Edits to a minibinder against serine acetyltransferase

The target is a serine acetyltransferase from Lactobacillaceae, or possibly one domain of it. The site considered here consists mainly of the helices and adjoining loops near its N-terminus.

Target sequence: MLKFYQEIKNNPGLLPKIVVMIYRFGNFIVYKVRIPLVKQALYVVYRFLDLIFLKFLLNDDIPAKFKAGSGFKIYHPYGIFINDAVEVGENFICRGQVTLGNKGNLYENGCPQLGNNISVGVGAKIIGELRLEDGCRIGANAVVTKSFKKGSILIGIPARNISKDGDHSL

Starting binder sequence: DDDEEFEDDDDFFYGGDEGASLMDIIIFLLLFPLGIIRMFIPESLKPPFRAFERRFLRAVREYRQ

Predicted structure:
């Protein structure tokens, strides 16, 4: 089965499926459609759907240029803001009120680069030029402003890695 | 309940710089209605829809192989 079809199937409920479908439609148009008149016509349709369902209905900003591997999954698709320079790998799990962006000041223009199997808790902010390696899990309302190695469990403001056994034992 | 094991498909829709052919654009546009229908289809119509779904996805796989 096509990975696209499985991605849509695996999203939990009507609203996440709509968001991911509209995002993938825009993403396909931007990166794969090369015929100018076809691209323009499809892009107008995409922008209309994006405006109504993402911007107005759900208050999401998930741009067409955002690069995500297969298996993009959203729980509670509300208030999600992603900069178009952000990249994530496969099986990215996102939740409501998440921000992935640059610092937005003084021409600091780097955006987060996330590996595979990243899971982001509700309200987390991942800001600036950083890399999160595969398997990182970001806790709710964590503020991540630096890079972390594979499998890190990130909590707090500023976020810290708590995945070491010694950090959680007596 | 799509319980068929699916083979790894081409990542065409997720990456690469290769432009889409007209047939690829048509295939993608047909996937959208299928996704929408799947969201709203009542339980009584699921069996015939899944049969159509399997035939369509098999045809897409054959084309892209």

The binder has 65 residues, with a long loop ahead of two helices, and at first it has no reliably predicted position on the target. All structures and outcomes here are computed, and none rests on a binding measurement. Each round edits the running best, initially the starting binder, and edits are kept only where stated.

1. What happens with p.Asp17Asn in the binder's loop and p.Glu53Asp in its second helix? Predicted affinity is lower. One edit removes a charge and the other shortens an acidic side chain, but neither design docks convincingly, so contacts offer no explanation.

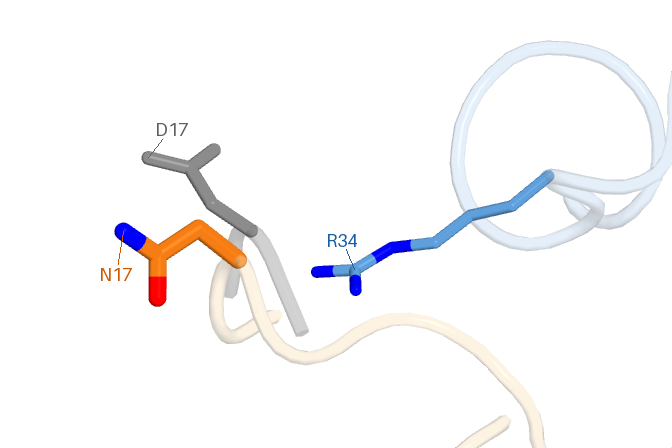
Close-up of p.Asp17Asn with target Arg34, showing the old side chain in gray, the new one in orange and the target in blue. Here and below, any dashes link polar atoms that lie close in one sampled model; the text goes by what most predictions agree on, which may be fewer bonds.

2. How do p.Ile25Glu, p.Leu29Phe and p.Phe32Tyr, all in the first helix, fare together? They bring a predicted loss. The helix acquires a charge, an extra ring and a hydroxyl, but its placement remains uncertain and no single edit can be blamed.

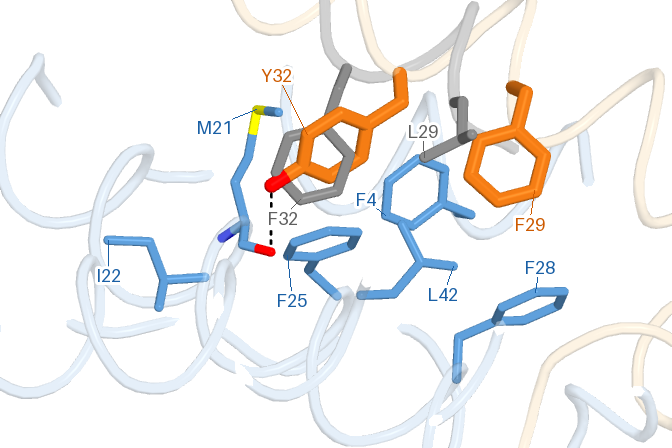
Close-up of p.Phe32Tyr and p.Leu29Phe with target Phe4, Met21, Phe25, Phe28 and Leu42.

3. What about p.Ile25Trp alone? The modelled interaction gets weaker. Tryptophan offers more nonpolar surface than isoleucine, yet the binder still finds no dependable position, leaving the cause unclear.

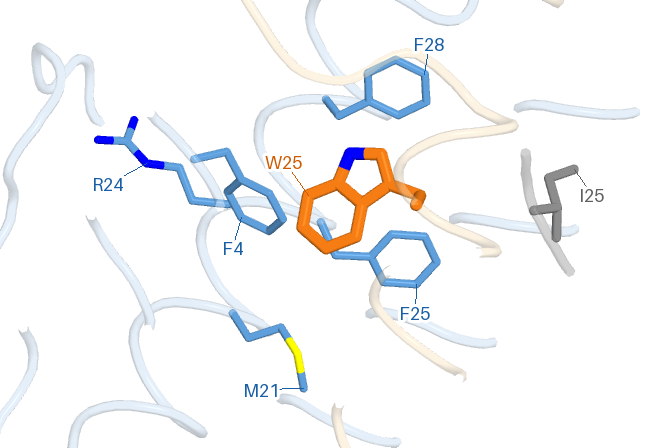
Close-up of p.Ile25Trp with target Phe4, Met21, Arg24, Phe25 and Phe28.

4. What follows from p.Tyr14Phe in the loop and p.Pro48Ala in the second helix? Predicted affinity is higher, and both edits enter the running best. The binder now docks, with its Phe14 against target Tyr31, Lys67 and Ala68, while its Ala48 makes no lasting contact. Losing the hydroxyl may ease burial of the ring, and replacing proline may steady the helix, but the two effects cannot be separated.

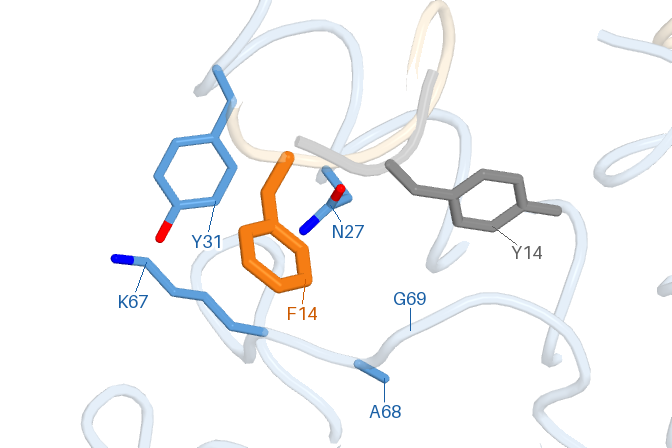
Close-up of p.Tyr14Phe with target Asn27, Tyr31, Lys67, Ala68 and Gly69.

5. How does the loop respond to p.Phe14Met? Predicted affinity is essentially unchanged, so phenylalanine stays. The methionine lies against target Lys3, Phe4, Arg24 and Ser70, while binder Phe13 leaves Lys3 and Phe4 for target Phe28. The loop seems able to swap one set of contacts for another of similar value.

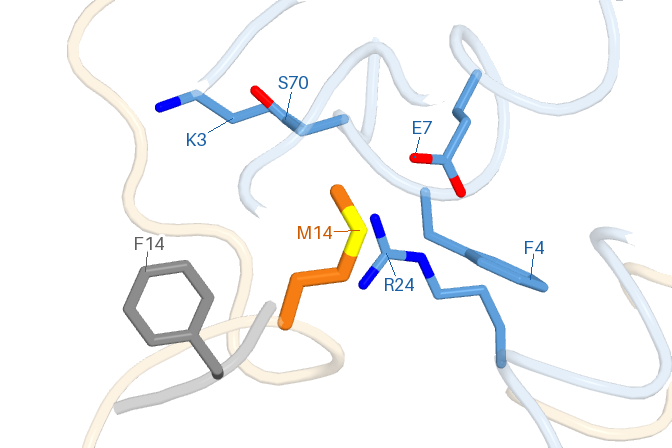
Close-up of p.Phe14Met with target Lys3, Phe4, Arg24 and Ser70.

6. What does p.Ala20Leu do, further along the loop? It causes a large predicted loss. Binder Ala20 rested against target Phe28 and Lys32 and formed a backbone-to-backbone hydrogen bond with Lys32. With leucine, the binder no longer docks reliably. Such a close approach probably leaves little room for a bigger side chain.

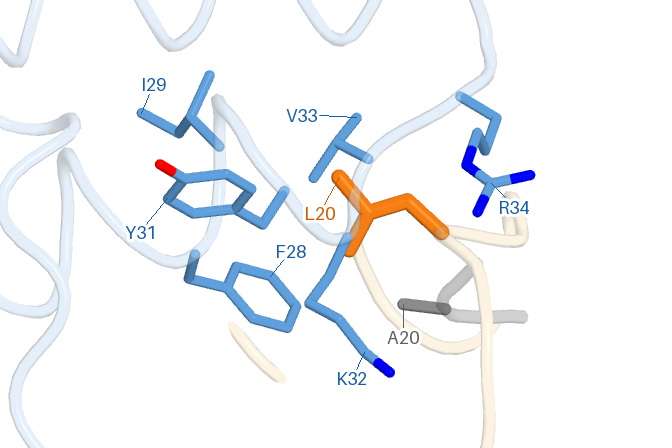
Close-up of p.Ala20Leu with target Phe28, Tyr31, Lys32 and Val33.

7. What comes of p.Asp8Ala in the loop with p.Leu29Ala in the first helix? The modelled interaction gets weaker. Binder Asp8 only grazed target Lys3, whereas binder Leu29 packed against target Leu42, and the edited binder has no settled position. Lost hydrophobic packing is a plausible cause, though the missing charge could also matter.

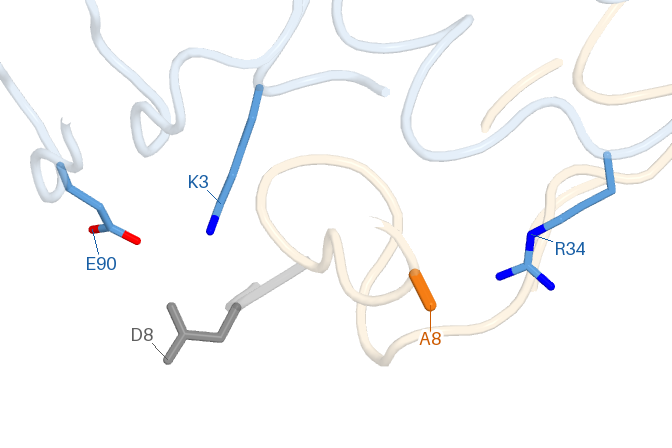
Close-up of p.Asp8Ala with target Lys3, Arg34 and Glu90.

8. How does p.Gly35Leu in the first helix turn out? The result is a large predicted gain, and Leu35 joins the running best. Glycine scarcely reached target Tyr5, but leucine nestles among target Phe4, Tyr5, Ile8 and Met21. Binder Phe32 also picks up target Phe4. Leucine probably fills a hydrophobic hollow that glycine left empty, and it is better suited to a helix as well.

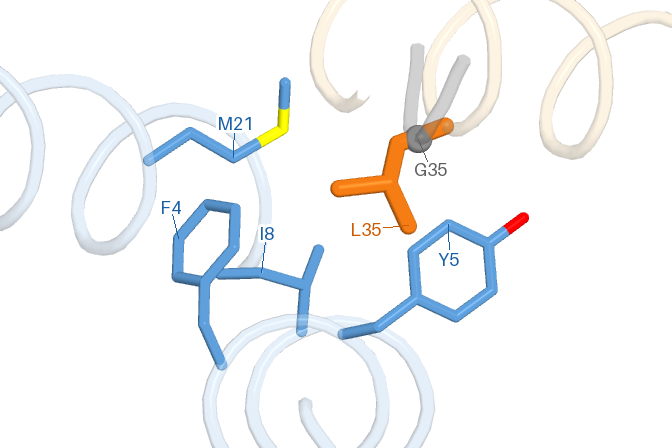
Close-up of p.Gly35Leu with target Phe4, Tyr5, Ile8 and Met21.

9. What is the effect of p.Glu4Ala, near the binder's N-terminus? The modelled interaction holds about level, and the edit is dropped. Neither side chain keeps any contact with the target, which suggests that this charge contributes little.

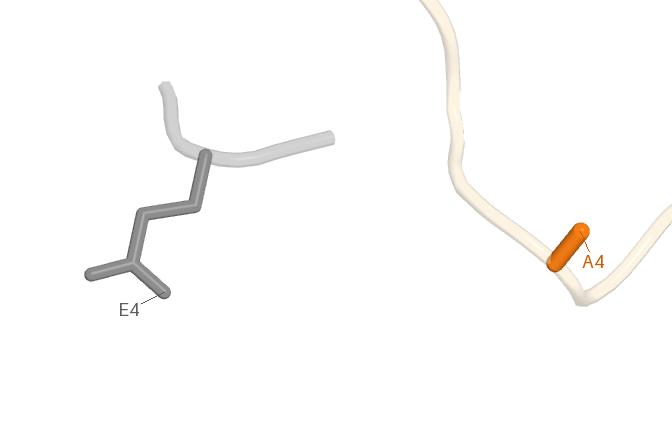
Close-up of p.Glu4Ala, with no target residue near enough to be drawn.

10. Where do p.Gly19Ala in the loop and p.Phe32Tyr in the first helix lead? There is no clear predicted change, and neither is kept. Binder Ala19 packs against target Arg34, which glycine only brushed. Binder Tyr32 retains the ring's contacts with target Phe4, Met21 and Phe25 and hydrogen-bonds to the backbone of the last two. The cost of taking a hydroxyl out of water may cancel the benefit of those bonds.

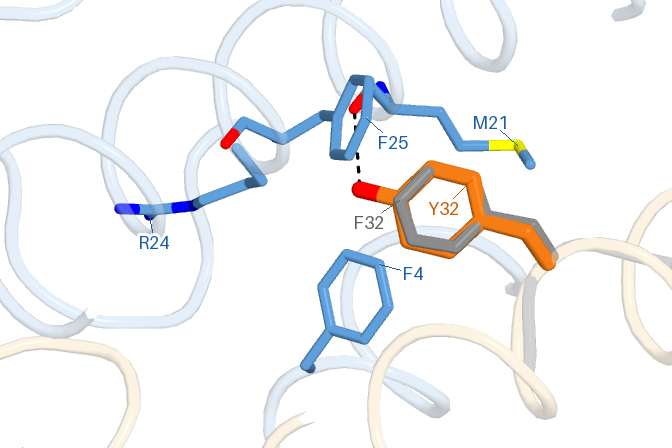
Close-up of p.Phe32Tyr with target Phe4, Met21, Arg24 and Phe25.

11. What happens in the second helix with p.Leu57Tyr? Predicted affinity is far lower. Leucine lay against target Met1 and Tyr5, whereas tyrosine meets Met1 and Leu2 and loses Tyr5. The longer, rigid side chain apparently cannot reproduce leucine's fit beside that ring.

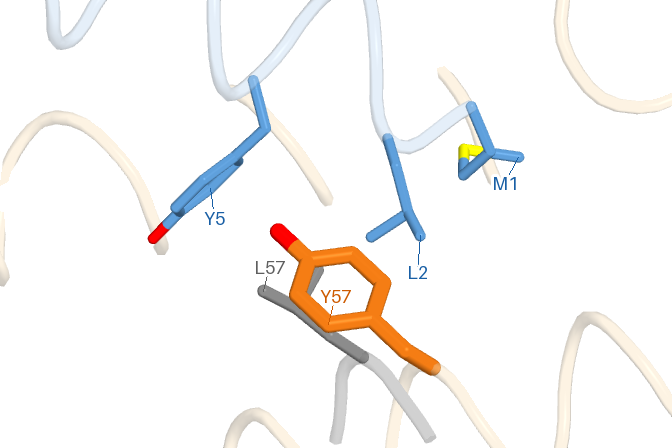
Close-up of p.Leu57Tyr with target Met1, Leu2 and Tyr5.

12. How do p.Phe13Trp in the loop and p.Leu35Ile in the first helix compare with the running best? They give a predicted loss. Binder Trp13 keeps target Phe4 and Arg24, trades Lys3 and Ser70 for Phe28 and Lys32, and hydrogen-bonds to Asn27. Binder Ile35 touches the same residues as leucine did, while binder Glu18 loses its backbone hydrogen bond to target Lys32. Either the shifted loop or isoleucine's different branching could be responsible.

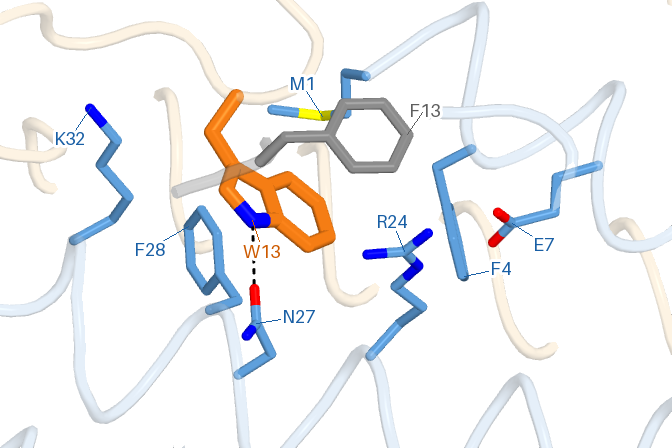
Close-up of p.Phe13Trp with target Phe4, Arg24, Asn27, Phe28 and Lys32.

13. What results from p.Phe13Pro and p.Gly15Glu in the loop, plus p.Glu62Arg in the second helix? The modelled interaction gets stronger, and all three are carried forward. Binder Pro13 sits on target Phe28, giving up phenylalanine's contacts with Lys3, Phe4, Arg24 and Ser70. Position 15 keeps its backbone hydrogen bond to target Lys32, and position 62 stays clear of the interface. Binder Asp10 newly pairs its backbone with that of target Met1 and Lys3. A stiffer loop may favor this pairing, although no edit earns the credit alone.

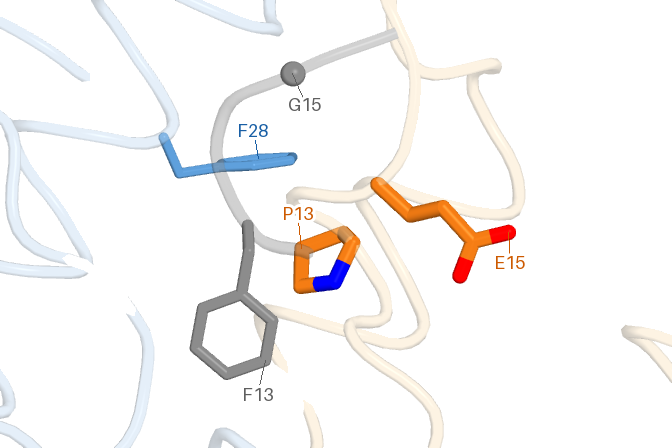
Close-up of p.Phe13Pro and p.Gly15Glu with target Phe28.

14. What if p.Pro13Phe in the loop accompanies p.Ile25Thr and p.Leu35Gly in the first helix? A large predicted loss follows, and the binder's placement becomes uncertain. Binder Pro13 had touched target Phe28, Ile25 had covered target Phe28 and Val33, and Leu35 had occupied the hollow by target Ile8. Round 8 makes the return to glycine a likely contributor, but the other edits may add to it.

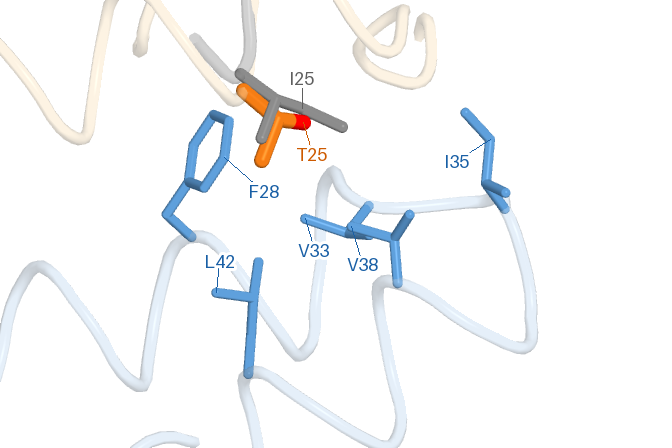
Close-up of p.Ile25Thr with target Phe28, Val33, Ile35, Val38 and Leu42.

15. What does p.Leu35Val do by itself? The modelled interaction gets much weaker. Valine still reaches target Tyr5 and Ile8 but loses Phe4 and Met21, and binder Asp10 loses its backbone bond to target Met1. Being nonpolar is apparently not enough here, since the side chain also needs the length to span the hollow.

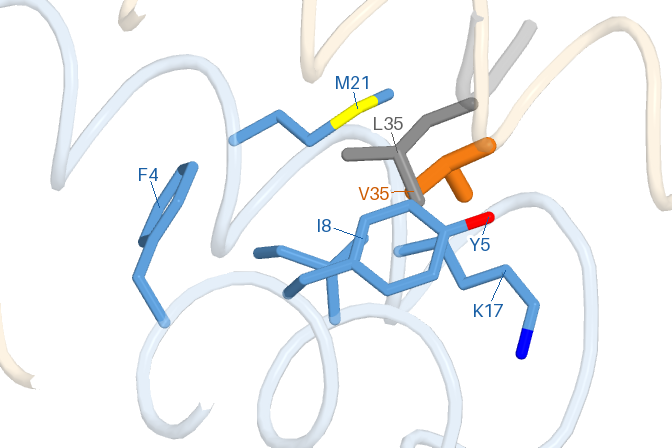
Close-up of p.Leu35Val with target Phe4, Tyr5, Ile8 and Met21.

16. How does the second helix take p.Leu57Asn? Predicted affinity is much lower. Asparagine only skims target Met1, Leu2 and Tyr5, where leucine packed against Tyr5, and binder Leu31 loses Tyr5 too. Together with round 11, this suggests that the position needs both leucine's shape and its nonpolar surface.

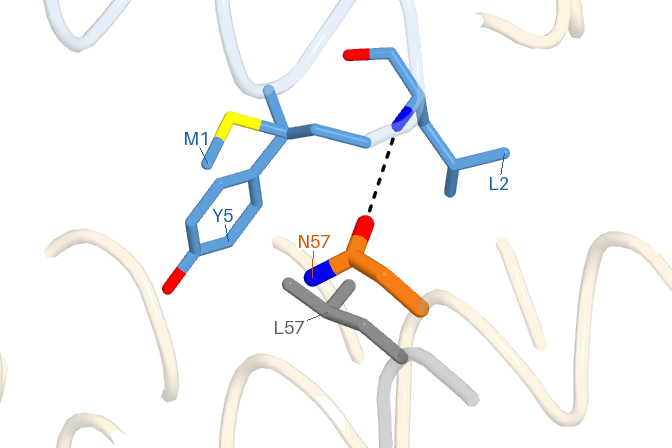
Close-up of p.Leu57Asn with target Met1, Leu2 and Tyr5.

17. What is the outcome of p.Glu18Asp and p.Ala20Ile in the loop with p.Leu57His in the second helix? It is a large predicted loss. Binder Glu18 and Ala20 had made backbone hydrogen bonds to target Lys32, and Leu57 had rested on target Tyr5, but now no reliable docking emerges. Enlarging position 20 and replacing Leu57 were each costly in other rounds, so both are suspects.

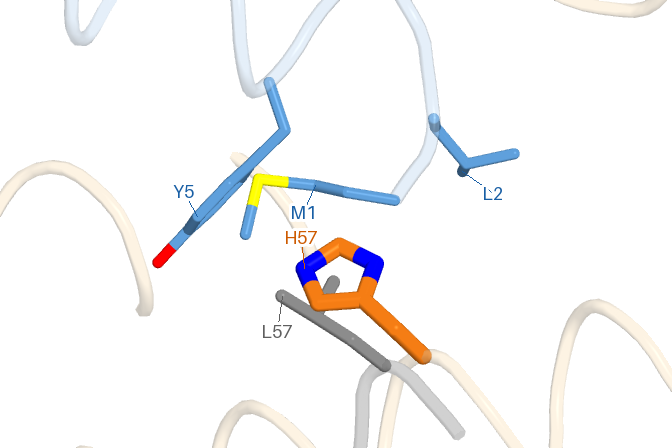
Close-up of p.Leu57His with target Met1, Leu2 and Tyr5.

18. How does p.Phe32Ile in the first helix combine with p.Glu53Val and p.Arg61Ala in the second? Predicted affinity falls sharply. Binder Ile32 keeps target Phe25 but loses Phe4 and Met21. Binder Val53 still touches target Tyr5 without glutamate's hydrogen bond to it, and position 61 loses a faint contact with target Met1. The missing ring and hydrogen bond are both plausible causes.

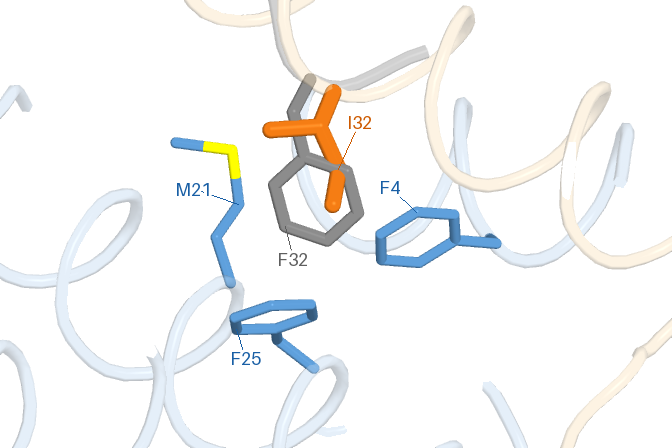
Close-up of p.Phe32Ile with target Phe4, Met21 and Phe25.

19. What does p.Phe28Ile do in the first helix? The modelled interaction gets far weaker. The binder's ring lay against target Phe4 and target Phe28, and isoleucine keeps the latter but exchanges Phe4 for Met1. The loop also slips, with binder Asp11 replacing Asp10 as the backbone partner of target Met1. A broad, flat side chain seems better able to bridge the two target rings.

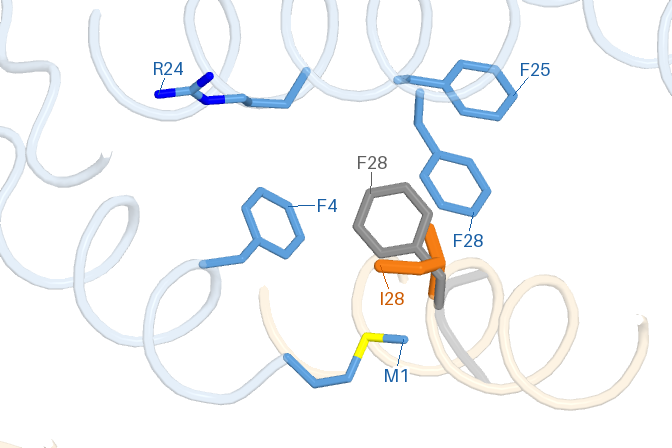
Close-up of p.Phe28Ile with target Met1, Phe4, Arg24, Phe25 and Phe28.

The best design overall comes from round 13 and carries p.Phe13Pro, p.Tyr14Phe, p.Gly15Glu, p.Gly35Leu, p.Pro48Ala and p.Glu62Arg. Its interface is confidently modelled, and its predicted affinity is far higher than that of the starting binder.

Final binder sequence: DDDEEFEDDDDFPFEGDEGASLMDIIIFLLLFPLLIIRMFIPESLKPAFRAFERRFLRAVRRYRQ

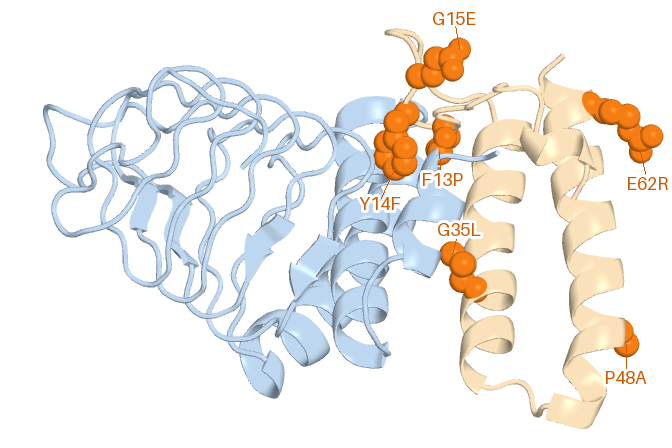
The whole final complex, with the target in pale blue, the binder in pale orange and side chains that differ from the start as orange spheres.

The predictions favor a binder whose first helix covers the target's hydrophobic face with closely fitting side chains. Leucine at binder position 35 spans target Phe4, Tyr5, Ile8 and Met21. Aromatic rings appear to suit position 28, against target Phe4 and Phe28, and position 32, against target Phe4, Met21 and Phe25. From the second helix, leucine at 57 is preferred against target Tyr5, which also hydrogen-bonds to binder Glu53.

In the loop, the favored arrangement pairs the binder's backbone with target Met1, Lys3 and Lys32 and keeps position 20 small. Binder Pro13 and Phe14 both rest on target Phe28, though neither was introduced alone.

The predictions argue against glycine or valine at 35, isoleucine at 28, bulk at 20, and polar or oversized replacements at 57. Extra hydrogen bonds bring no assured predicted gain, and on this surface the fit of the nonpolar side chains appears to matter most.